# Fitting a nanobody to a phage tail fibre protein

How do you grip a surface made of helices and a proline-rich loop? Its nonpolar groups need close company to exclude water, while any polar group that gets buried needs a partner to replace the water it loses. That is the problem posed by our site on a phage tail fibre protein from Methyloversatilis. All the structures and binding effects here come from computer prediction, with no laboratory measurement behind them.

Here is the target, possibly one domain of the full protein: MLSRADKLHAERCERSVQRHMDTVAQSWSYDDMRAACTYADEPAVPQFQAEGAALRAWRSLCWAACYQMLNQTIAAGTPRPSVEEVIAALPPVPSRPEVS

And here is the starting nanobody: EVQLVESGGGLVQPGGSLRLSCAASGRTSSIEAMAWFRQAPGQEREFVAGIFVISGSTLYADSVRGRFTNSRDNSKNTLYLQMNSLRAEDTAVYYCAAVAPDDSDGSSDGSNIVYWGQGTLVTVSS

This is the structural model for those sequences.
Amino acid sequence: MLSRADKLHAERCERSVQRHMDTVAQSWSYDDMRAACTYADEPAVPQFQAEGAALRAWRSLCWAACYQMLNQTIAAGTPRPSVEEVIAALPPVPSRPEVS
Amino acid sequence: EVQLVESGGGLVQPGGSLRLSCAASGRTSSIEAMAWFRQAPGQEREFVAGIFVISGSTLYADSVRGRFTNSRDNSKNTLYLQMNSLRAEDTAVYYCAAVAPDDSDGSSDGSNIVYWGQGTLVTVSS
């Protein structure tokens, strides 16, 4: 079903999407996206919980957009999107939640 | 375990307005975010608008910012997309998506599942 070239291309896109998300989490002072997401279940600090939940949901929408695009081009037999095109199709970076 | 049903699509003239609805059912209390995507014929599905349930914060693609408004009615578990100043480029099937935790194995990493609706067609034509 998937060619080796399709698998390698998907891996390139996945790495770039992951790097993009990690950069966003780091701009909010977390070590990376995985670290930020662990705070989604941290009720003791409401600001961290709100930020973690927002980033976790955004991460899921980013993966949905990425895989929908990759899978659709494979199914349609159309040219593979560039890594840049995949990043451009992701949901925009969310604003940090306000917890006053 | 979450079902999404879109409605409100139809034919509208350029410059007109339309309001889409997405009714969520099932385990809706776990939903963390909801979003609209769209797919024009021969195009990839693209993000349109999203809303985070806890904060109420919204996101918009640049192509719709200022024209579309995303909102959610907590009491009805319904997501709305108010579309104003419609253009021919907005013609697409609009899909609702909902983001919920994948709690099937109790992962503390907070993995999420994205549920999709069947879509509702919006046609903008003179």
């Amino acid at each position: 079903m998937l060619s080796r070239a399709d698998k390698l291309h998907a891996e390139r896109c996945e790495r770039s999407v992951q790097r993009h998300m990690d950069t966003v989490a780091q701009s909010w002072s977390y070590d990376d996206m995985r670290a930020a997401c662990t705070y989604a279940d941290e009720p003791a600090v409401p600001q961290f919980q709100a930020e973690g939940a927002a980033l976790r949901a955004w991460r899921s929408l980013c993966w949905a957009a990425c895989y929908q695009m990759l899978n659709q081009t494979i199914a349609a037999g159309t040219p593979r999107p560039s890594v840049e095109e995949v990043i451009a199709a992701l949901p925009p970076v969310p604003s940090r939640p306000e917890v006053s | 375990e979450v079902q999404l049903v879109e409605s409100g699509g139809g034919l509208v003239q350029p410059g007109g307005s339309l309001r889409l609805s997405c009714a969520a059912s099932g385990r809706t209390s776990s939903i963390e975010a909801m979003a609209w995507f769209r797919q024009a014929p021969g195009q990839e599905r693209e993000f349109v608008a999203g809303i985070f349930v806890i904060s109420g914060s919204t996101l918009y693609a640049d192509s719709v910012r200022g024209r579309f408004t995303n909102s959610r009615d907590n009491s009805k578990n319904t997501l709305y997309l108010q579309m104003n100043s419609l253009r021919a480029e907005d013609t697409a099937v609009y899909y609702c998506a909902a983001v919920a935790p994948d709690d099937s194995d109790g992962s503390s990493d907070g993995s999420n599942i994205v549920y999709w609706g069947q879509g509702t067609l919006v046609t903008v034509s003179s």

We number residues sequentially along each chain, without an antibody numbering scheme. The starting design, which has no reliable predicted position on the target, is our first running best.

## 1. Val99 to Ile

Val99 to Ile, in the binder's CDR3 loop, is likely a setback for binding. Isoleucine adds a carbon to an already branched side chain. Neither version docks convincingly, so contacts cannot tell us why, and we keep valine.

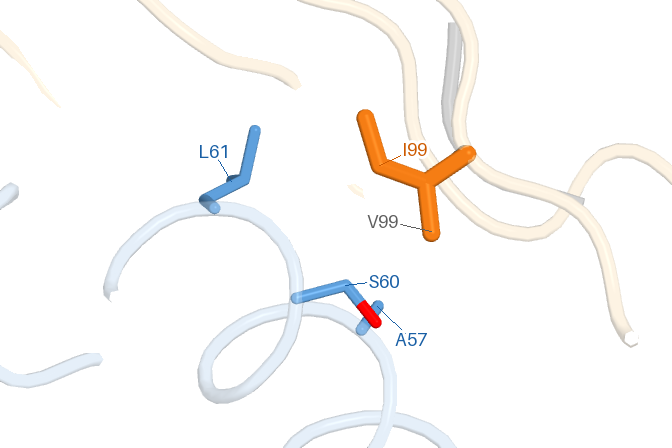
Val99 to Ile near target Ala57, Ser60 and Leu61, with the old side chain gray, the new one orange and target residues blue. Throughout, dashed lines are the polar contacts of just the one model drawn; the text follows the consensus of the predictions, so the two can differ.

## 2. Leu59 to Tyr

Leu59 to Tyr, in the binder's CDR2, is a predicted loss for binding. A flat ring with a hydroxyl replaces a compact hydrocarbon. The placement stays uncertain, leaving us no structural explanation, and leucine remains.

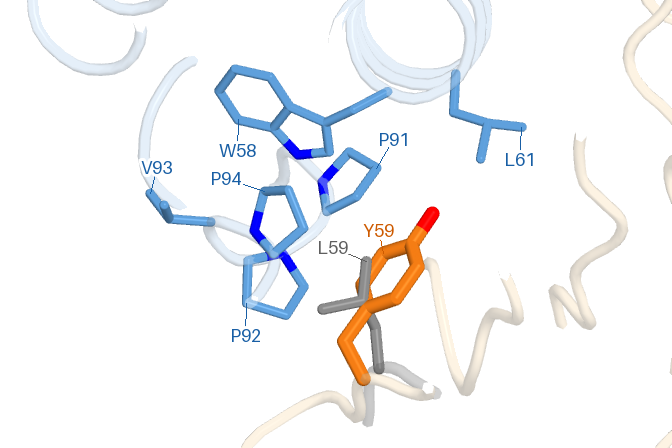
Leu59 to Tyr, with target Trp58, Leu61 and Pro91 through Pro94.

## 3. Asp109 to Trp

In terms of predicted binding, Asp109 to Trp in CDR3 is neither a gain nor a loss relative to the running best. The aspartate has no reliable placement to compare with, and the big new ring finds no lasting partner on the target. We stay with the starting design.

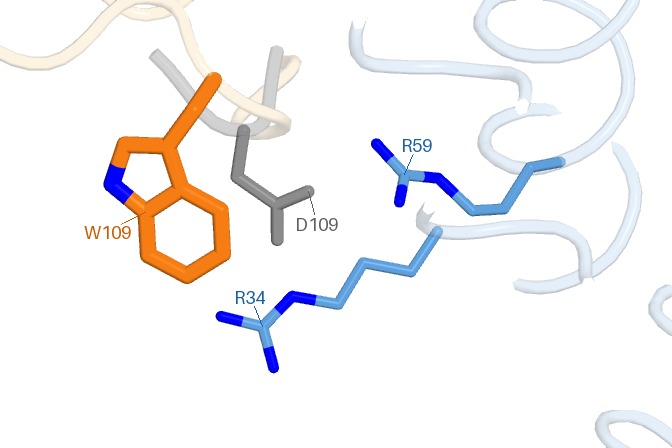
Asp109 to Trp, with target Arg34 and Arg59.

## 4. Glu32 to Asp

Glu32 to Asp, in CDR1, is likely an improvement in binding. The binder now takes a definite position, with its Asp32 forming a salt bridge to the target's Arg56. Both acids carry the same charge, but aspartate is a carbon shorter, which may hold the carboxylate at a better distance with less flexibility. This becomes the running best.

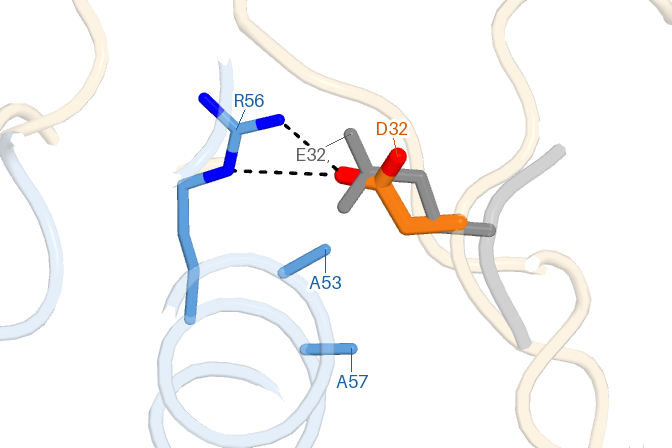
Glu32 to Asp, with target Ala53, Arg56 and Ala57.

## 5. Asp109 to Ser

Asp109 to Ser is a computed loss for binding. The aspartate has no persistent contact, whereas the serine variant makes a backbone hydrogen bond to target Arg59, and the binder's Leu59 picks up target Pro94. Those additions do not explain the decline. Perhaps the acid helps at longer range, although tryptophan was tolerated in the starting design. We keep aspartate.

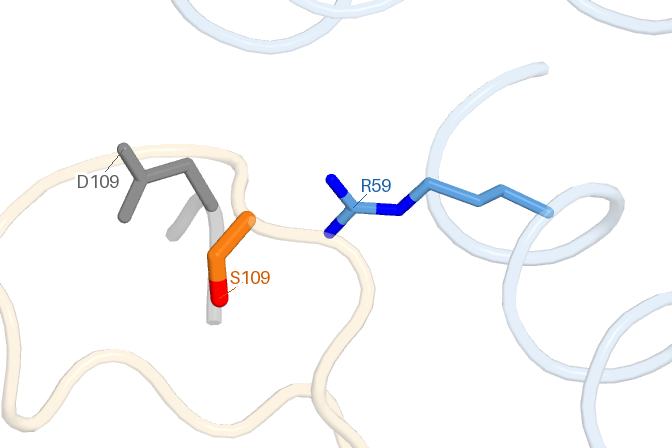
Asp109 to Ser beside target Arg59, with the old binder laid onto the new pose.

## 6. Asn112 to Pro

For binding, Asn112 to Pro in CDR3 is a predicted step backward from the running best. The asparagine rests against target Arg56 and Ser60 and hydrogen bonds to that serine. With proline, the docking becomes uncertain. Proline cannot donate a hydrogen bond and it restricts the backbone, either of which could unsettle this loop. Asparagine stays.

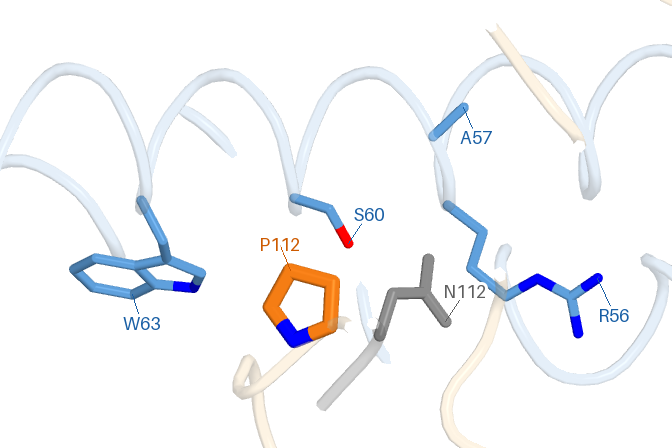
Asn112 to Pro, with target Arg56, Ala57, Ser60 and Trp63 and the variant laid onto the earlier design's pose.

## 7. Ala35 to Leu

Ala35 to Leu, in CDR1, is likely a major setback for binding. The alanine's methyl group meets target Leu61, and with leucine in its place the model cannot position the binder reliably. The chemistry is still nonpolar, so the probable trouble is lack of room. We retain alanine.

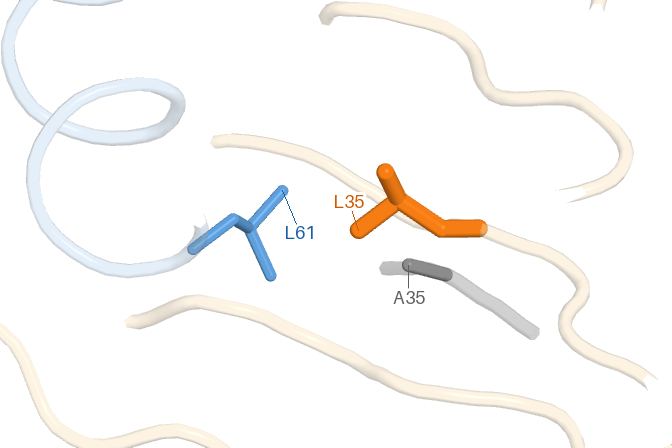
Ala35 to Leu, with target Leu61.

## 8. Val99 to Met

Val99 to Met is an expected loss for binding. In the running best, valine nestles against target Ala57, Ser60 and Leu61, while the methionine variant has no dependable fit. Isoleucine also fared worse earlier, so we can infer a space that suits a short side chain. Valine stays.

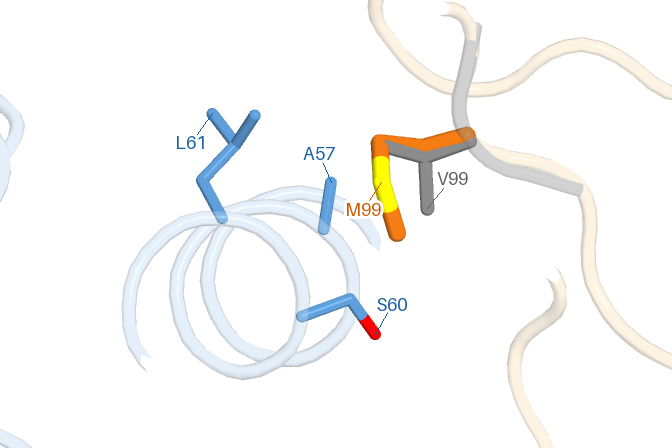
Val99 to Met, with target Ala57, Ser60 and Leu61.

## 9. Leu59 to His

In computed binding, Leu59 to His is a long step backward from the running best. The binder's leucine lies against target Pro92, and histidine leaves the whole arrangement in doubt. A polar ring may be a poor substitute for flexible hydrocarbon beside that proline. We discard the mutation.

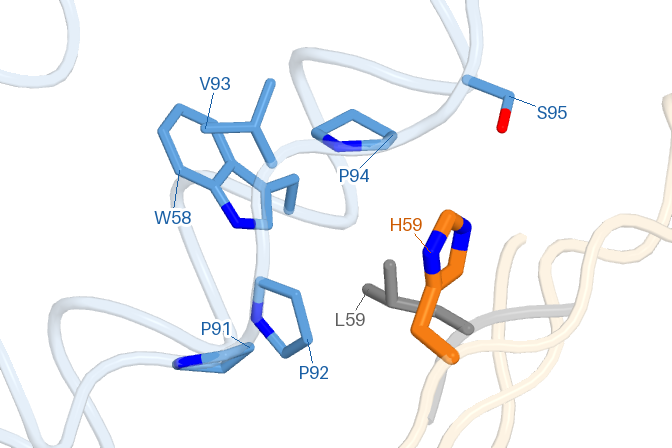
Leu59 to His, with target Trp58 and Pro91 through Ser95.

## 10. Asp32 to Gln

Asp32 to Gln is likely a severe setback for binding. We lose the salt bridge to target Arg56, along with any clear docking. Glutamine is both neutral and longer. Since glutamate has the charge and still did worse than aspartate, short reach seems to matter too. Aspartate remains.

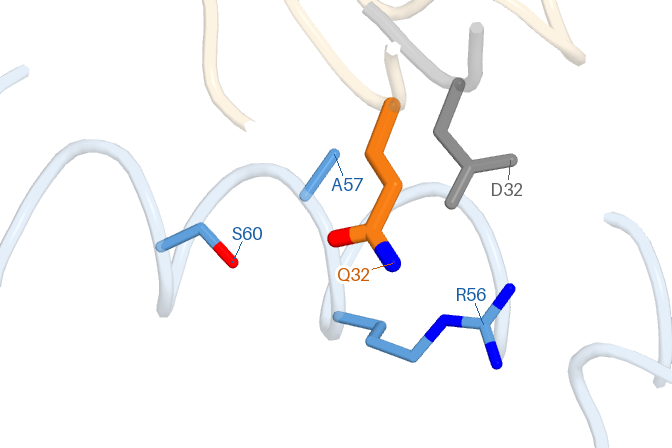
Asp32 to Gln, with target Arg56, Ala57 and Ser60.

## 11. Leu59 to Tyr

Leu59 to Tyr, now tried with Asp32 present, is a large predicted loss for binding. Leucine's contact with target Pro92 gives way to an uncertain placement. Taken with histidine, this suggests that rigid rings with polar atoms fit badly here, and we keep leucine.

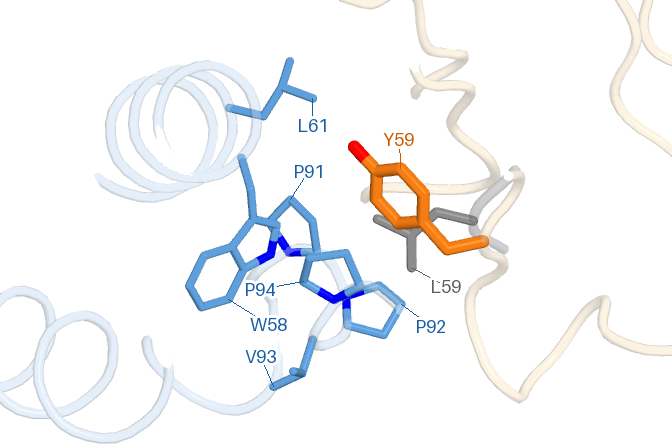
Leu59 to Tyr in the Asp32 design, with target Trp58, Leu61 and Pro91 through Pro94.

## 12. Gly106 to Ser and Asn112 to Asp

In terms of modelled binding, Gly106 to Ser together with Asn112 to Asp is an improvement over the running best. Both sit in CDR3. Position 106 makes no stable contact before or after. Position 112 still leans on target Arg56 and now forms a salt bridge with it, while its contact with Ser60 changes. The binder's Val114 also leaves target Ala64.

Another acid beside that arginine is a plausible explanation, but the serine could be reshaping the loop, and we cannot separate the two. Both mutations go forward.

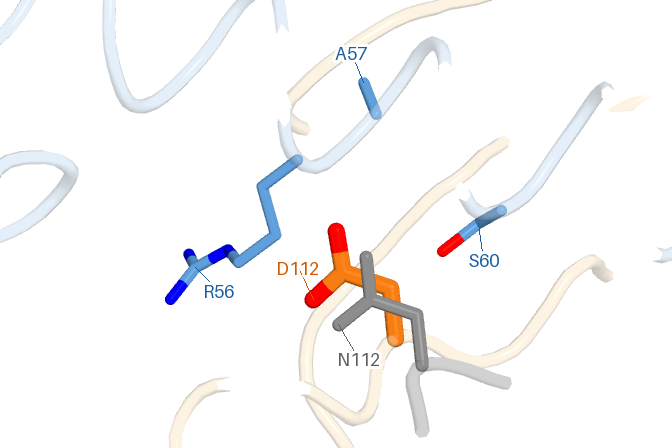
Asn112 to Asp, with target Arg56, Ala57 and Ser60.

## 13. Leu59 to Gly

Leu59 to Gly is likely a setback for binding. Leucine now spans target Pro92 and Pro94, whereas glycine only grazes Pro92. The binder's Phe52 trades target Ala54 for Leu61, and its Ser57 settles against target Ser95, hydrogen bonding to the backbone. These shifts apparently cannot replace the lost nonpolar surface, so leucine stays.

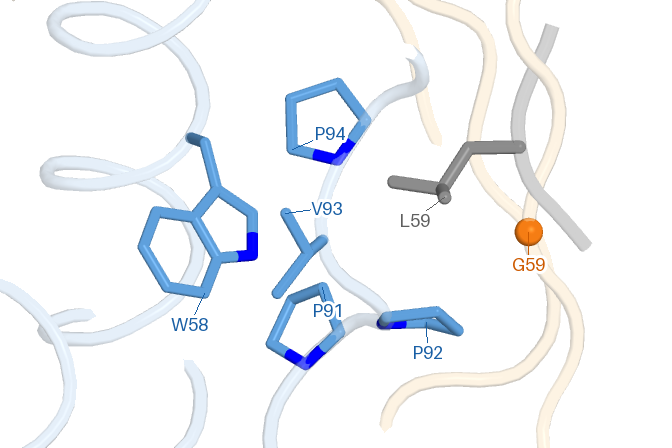
Leu59 to Gly, with target Trp58 and Pro91 through Pro94.

## 14. Ser111 to Tyr

Ser111 to Tyr, in CDR3, is a predicted gain for binding. Serine only brushes target Arg59, but tyrosine lies against both Arg59 and Trp63. An aromatic ring offers a broad face to arginine and tryptophan, which probably accounts for the benefit. Meanwhile, the binder's Val114 gains contact with target Leu61 as its Ala35 loses it. This is our new running best.

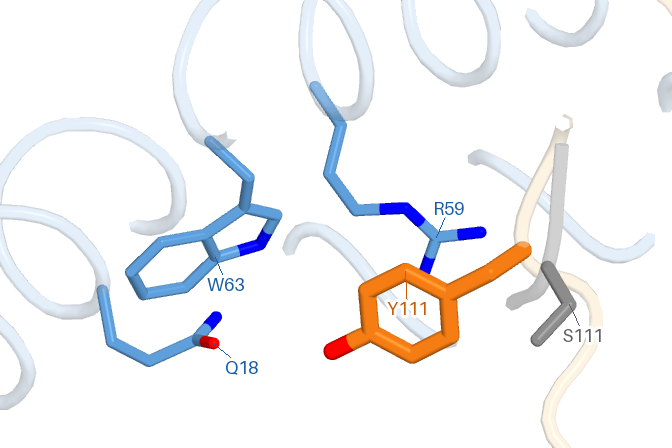
Ser111 to Tyr, with target Gln18, Arg59 and Trp63.

## 15. Ile54 to Lys

For predicted binding, Ile54 to Lys in CDR2 falls far behind the running best. Isoleucine sits against target Gln49 and Ala50, while lysine merely skims Ala40 and Ala53. The binder's Ser55 loses target Pro97, though its Ala35 and Val114 regain target Leu61 and Ala64, respectively. We seem to have traded a snug nonpolar contact for a charge with no partner, so we keep isoleucine.

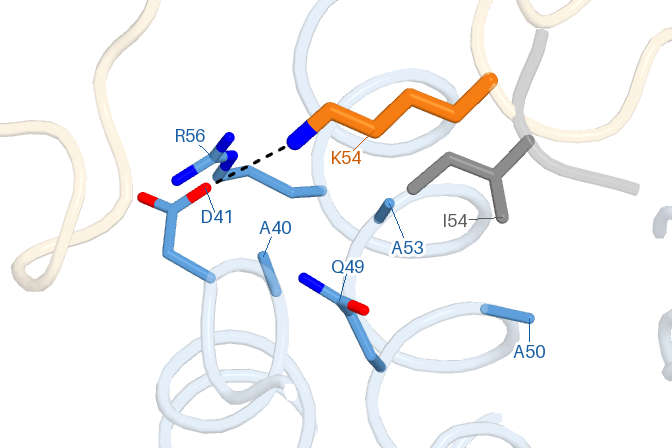
Ile54 to Lys, with target Ala40, Asp41, Gln49, Ala50, Ala53 and Arg56.

## 16. Asp105 to Gly

Asp105 to Gly, in CDR3, is likely a setback for binding. Neither residue holds a contact with the target. However, the binder's Gly110 loses its backbone hydrogen bond to target Arg59, while its Ala35 regains target Leu61. Glycine may loosen the loop, an indirect effect we can only infer. Aspartate stays.

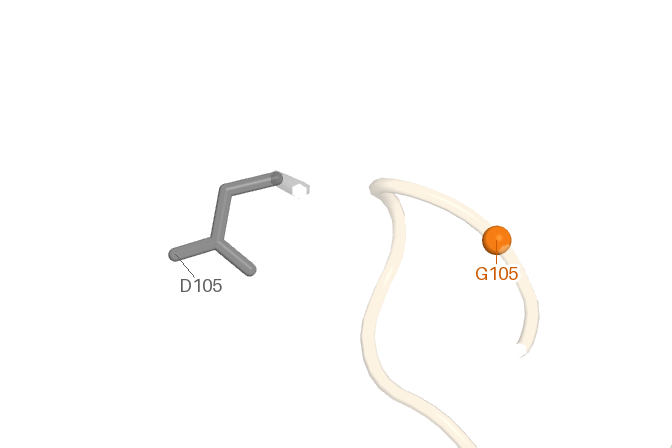
Asp105 to Gly, with the old binder laid onto the new pose and no target residue close enough to draw.

## What this target asks of a binder

The best design overall comes from step 14 and carries Glu32 to Asp, Gly106 to Ser, Asn112 to Asp and Ser111 to Tyr. Its predicted binding is far better than the start's, and its interface is modelled with confidence.

Here is its sequence: EVQLVESGGGLVQPGGSLRLSCAASGRTSSIDAMAWFRQAPGQEREFVAGIFVISGSTLYADSVRGRFTNSRDNSKNTLYLQMNSLRAEDTAVYYCAAVAPDDSDSSSDGYDIVYWGQGTLVTVSS

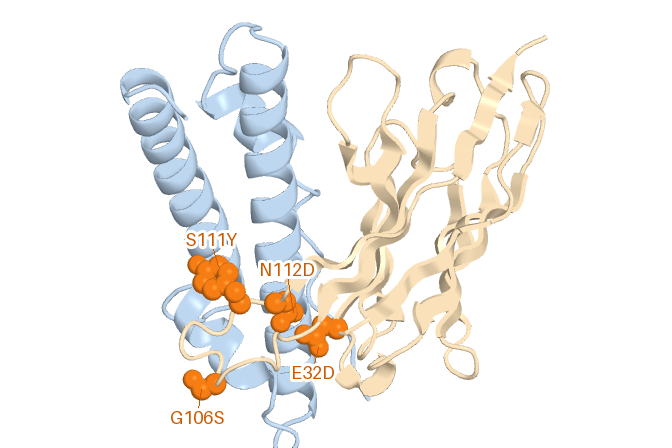
The final complex, with the target pale blue, the binder pale orange and side chains that differ from the start as orange spheres.

The predictions favor short acids around target Arg56, supplied by binder Asp32 and Asp112, though the latter was never tested alone. They favor an aromatic ring at binder position 111, against target Arg59 and Trp63. Nearby, binder Gly110 and Asp112 make backbone hydrogen bonds to target Arg59 and Ser60, respectively.

Elsewhere, the preference is for nonpolar side chains of matching size: binder Val99 against target Ala57 and Leu61, binder Leu59 against target Pro92, and binder Ile54 against target Gln49 and Ala50. The binder's Phe37, Phe47, Phe52 and Val114 extend this surface over the helices and prolines, its Ser55 meets target Pro97, and its Arg45 and Trp116 flank target Gln68, although none of these was varied.

On the binder, the predictions argue against a longer side chain at 32, extra bulk at 35 or 99, lysine at 54, polar rings or glycine at 59, and proline at 112. They also favor leaving the aspartates at 105 and 109 in place, even though neither holds a steady contact with the target.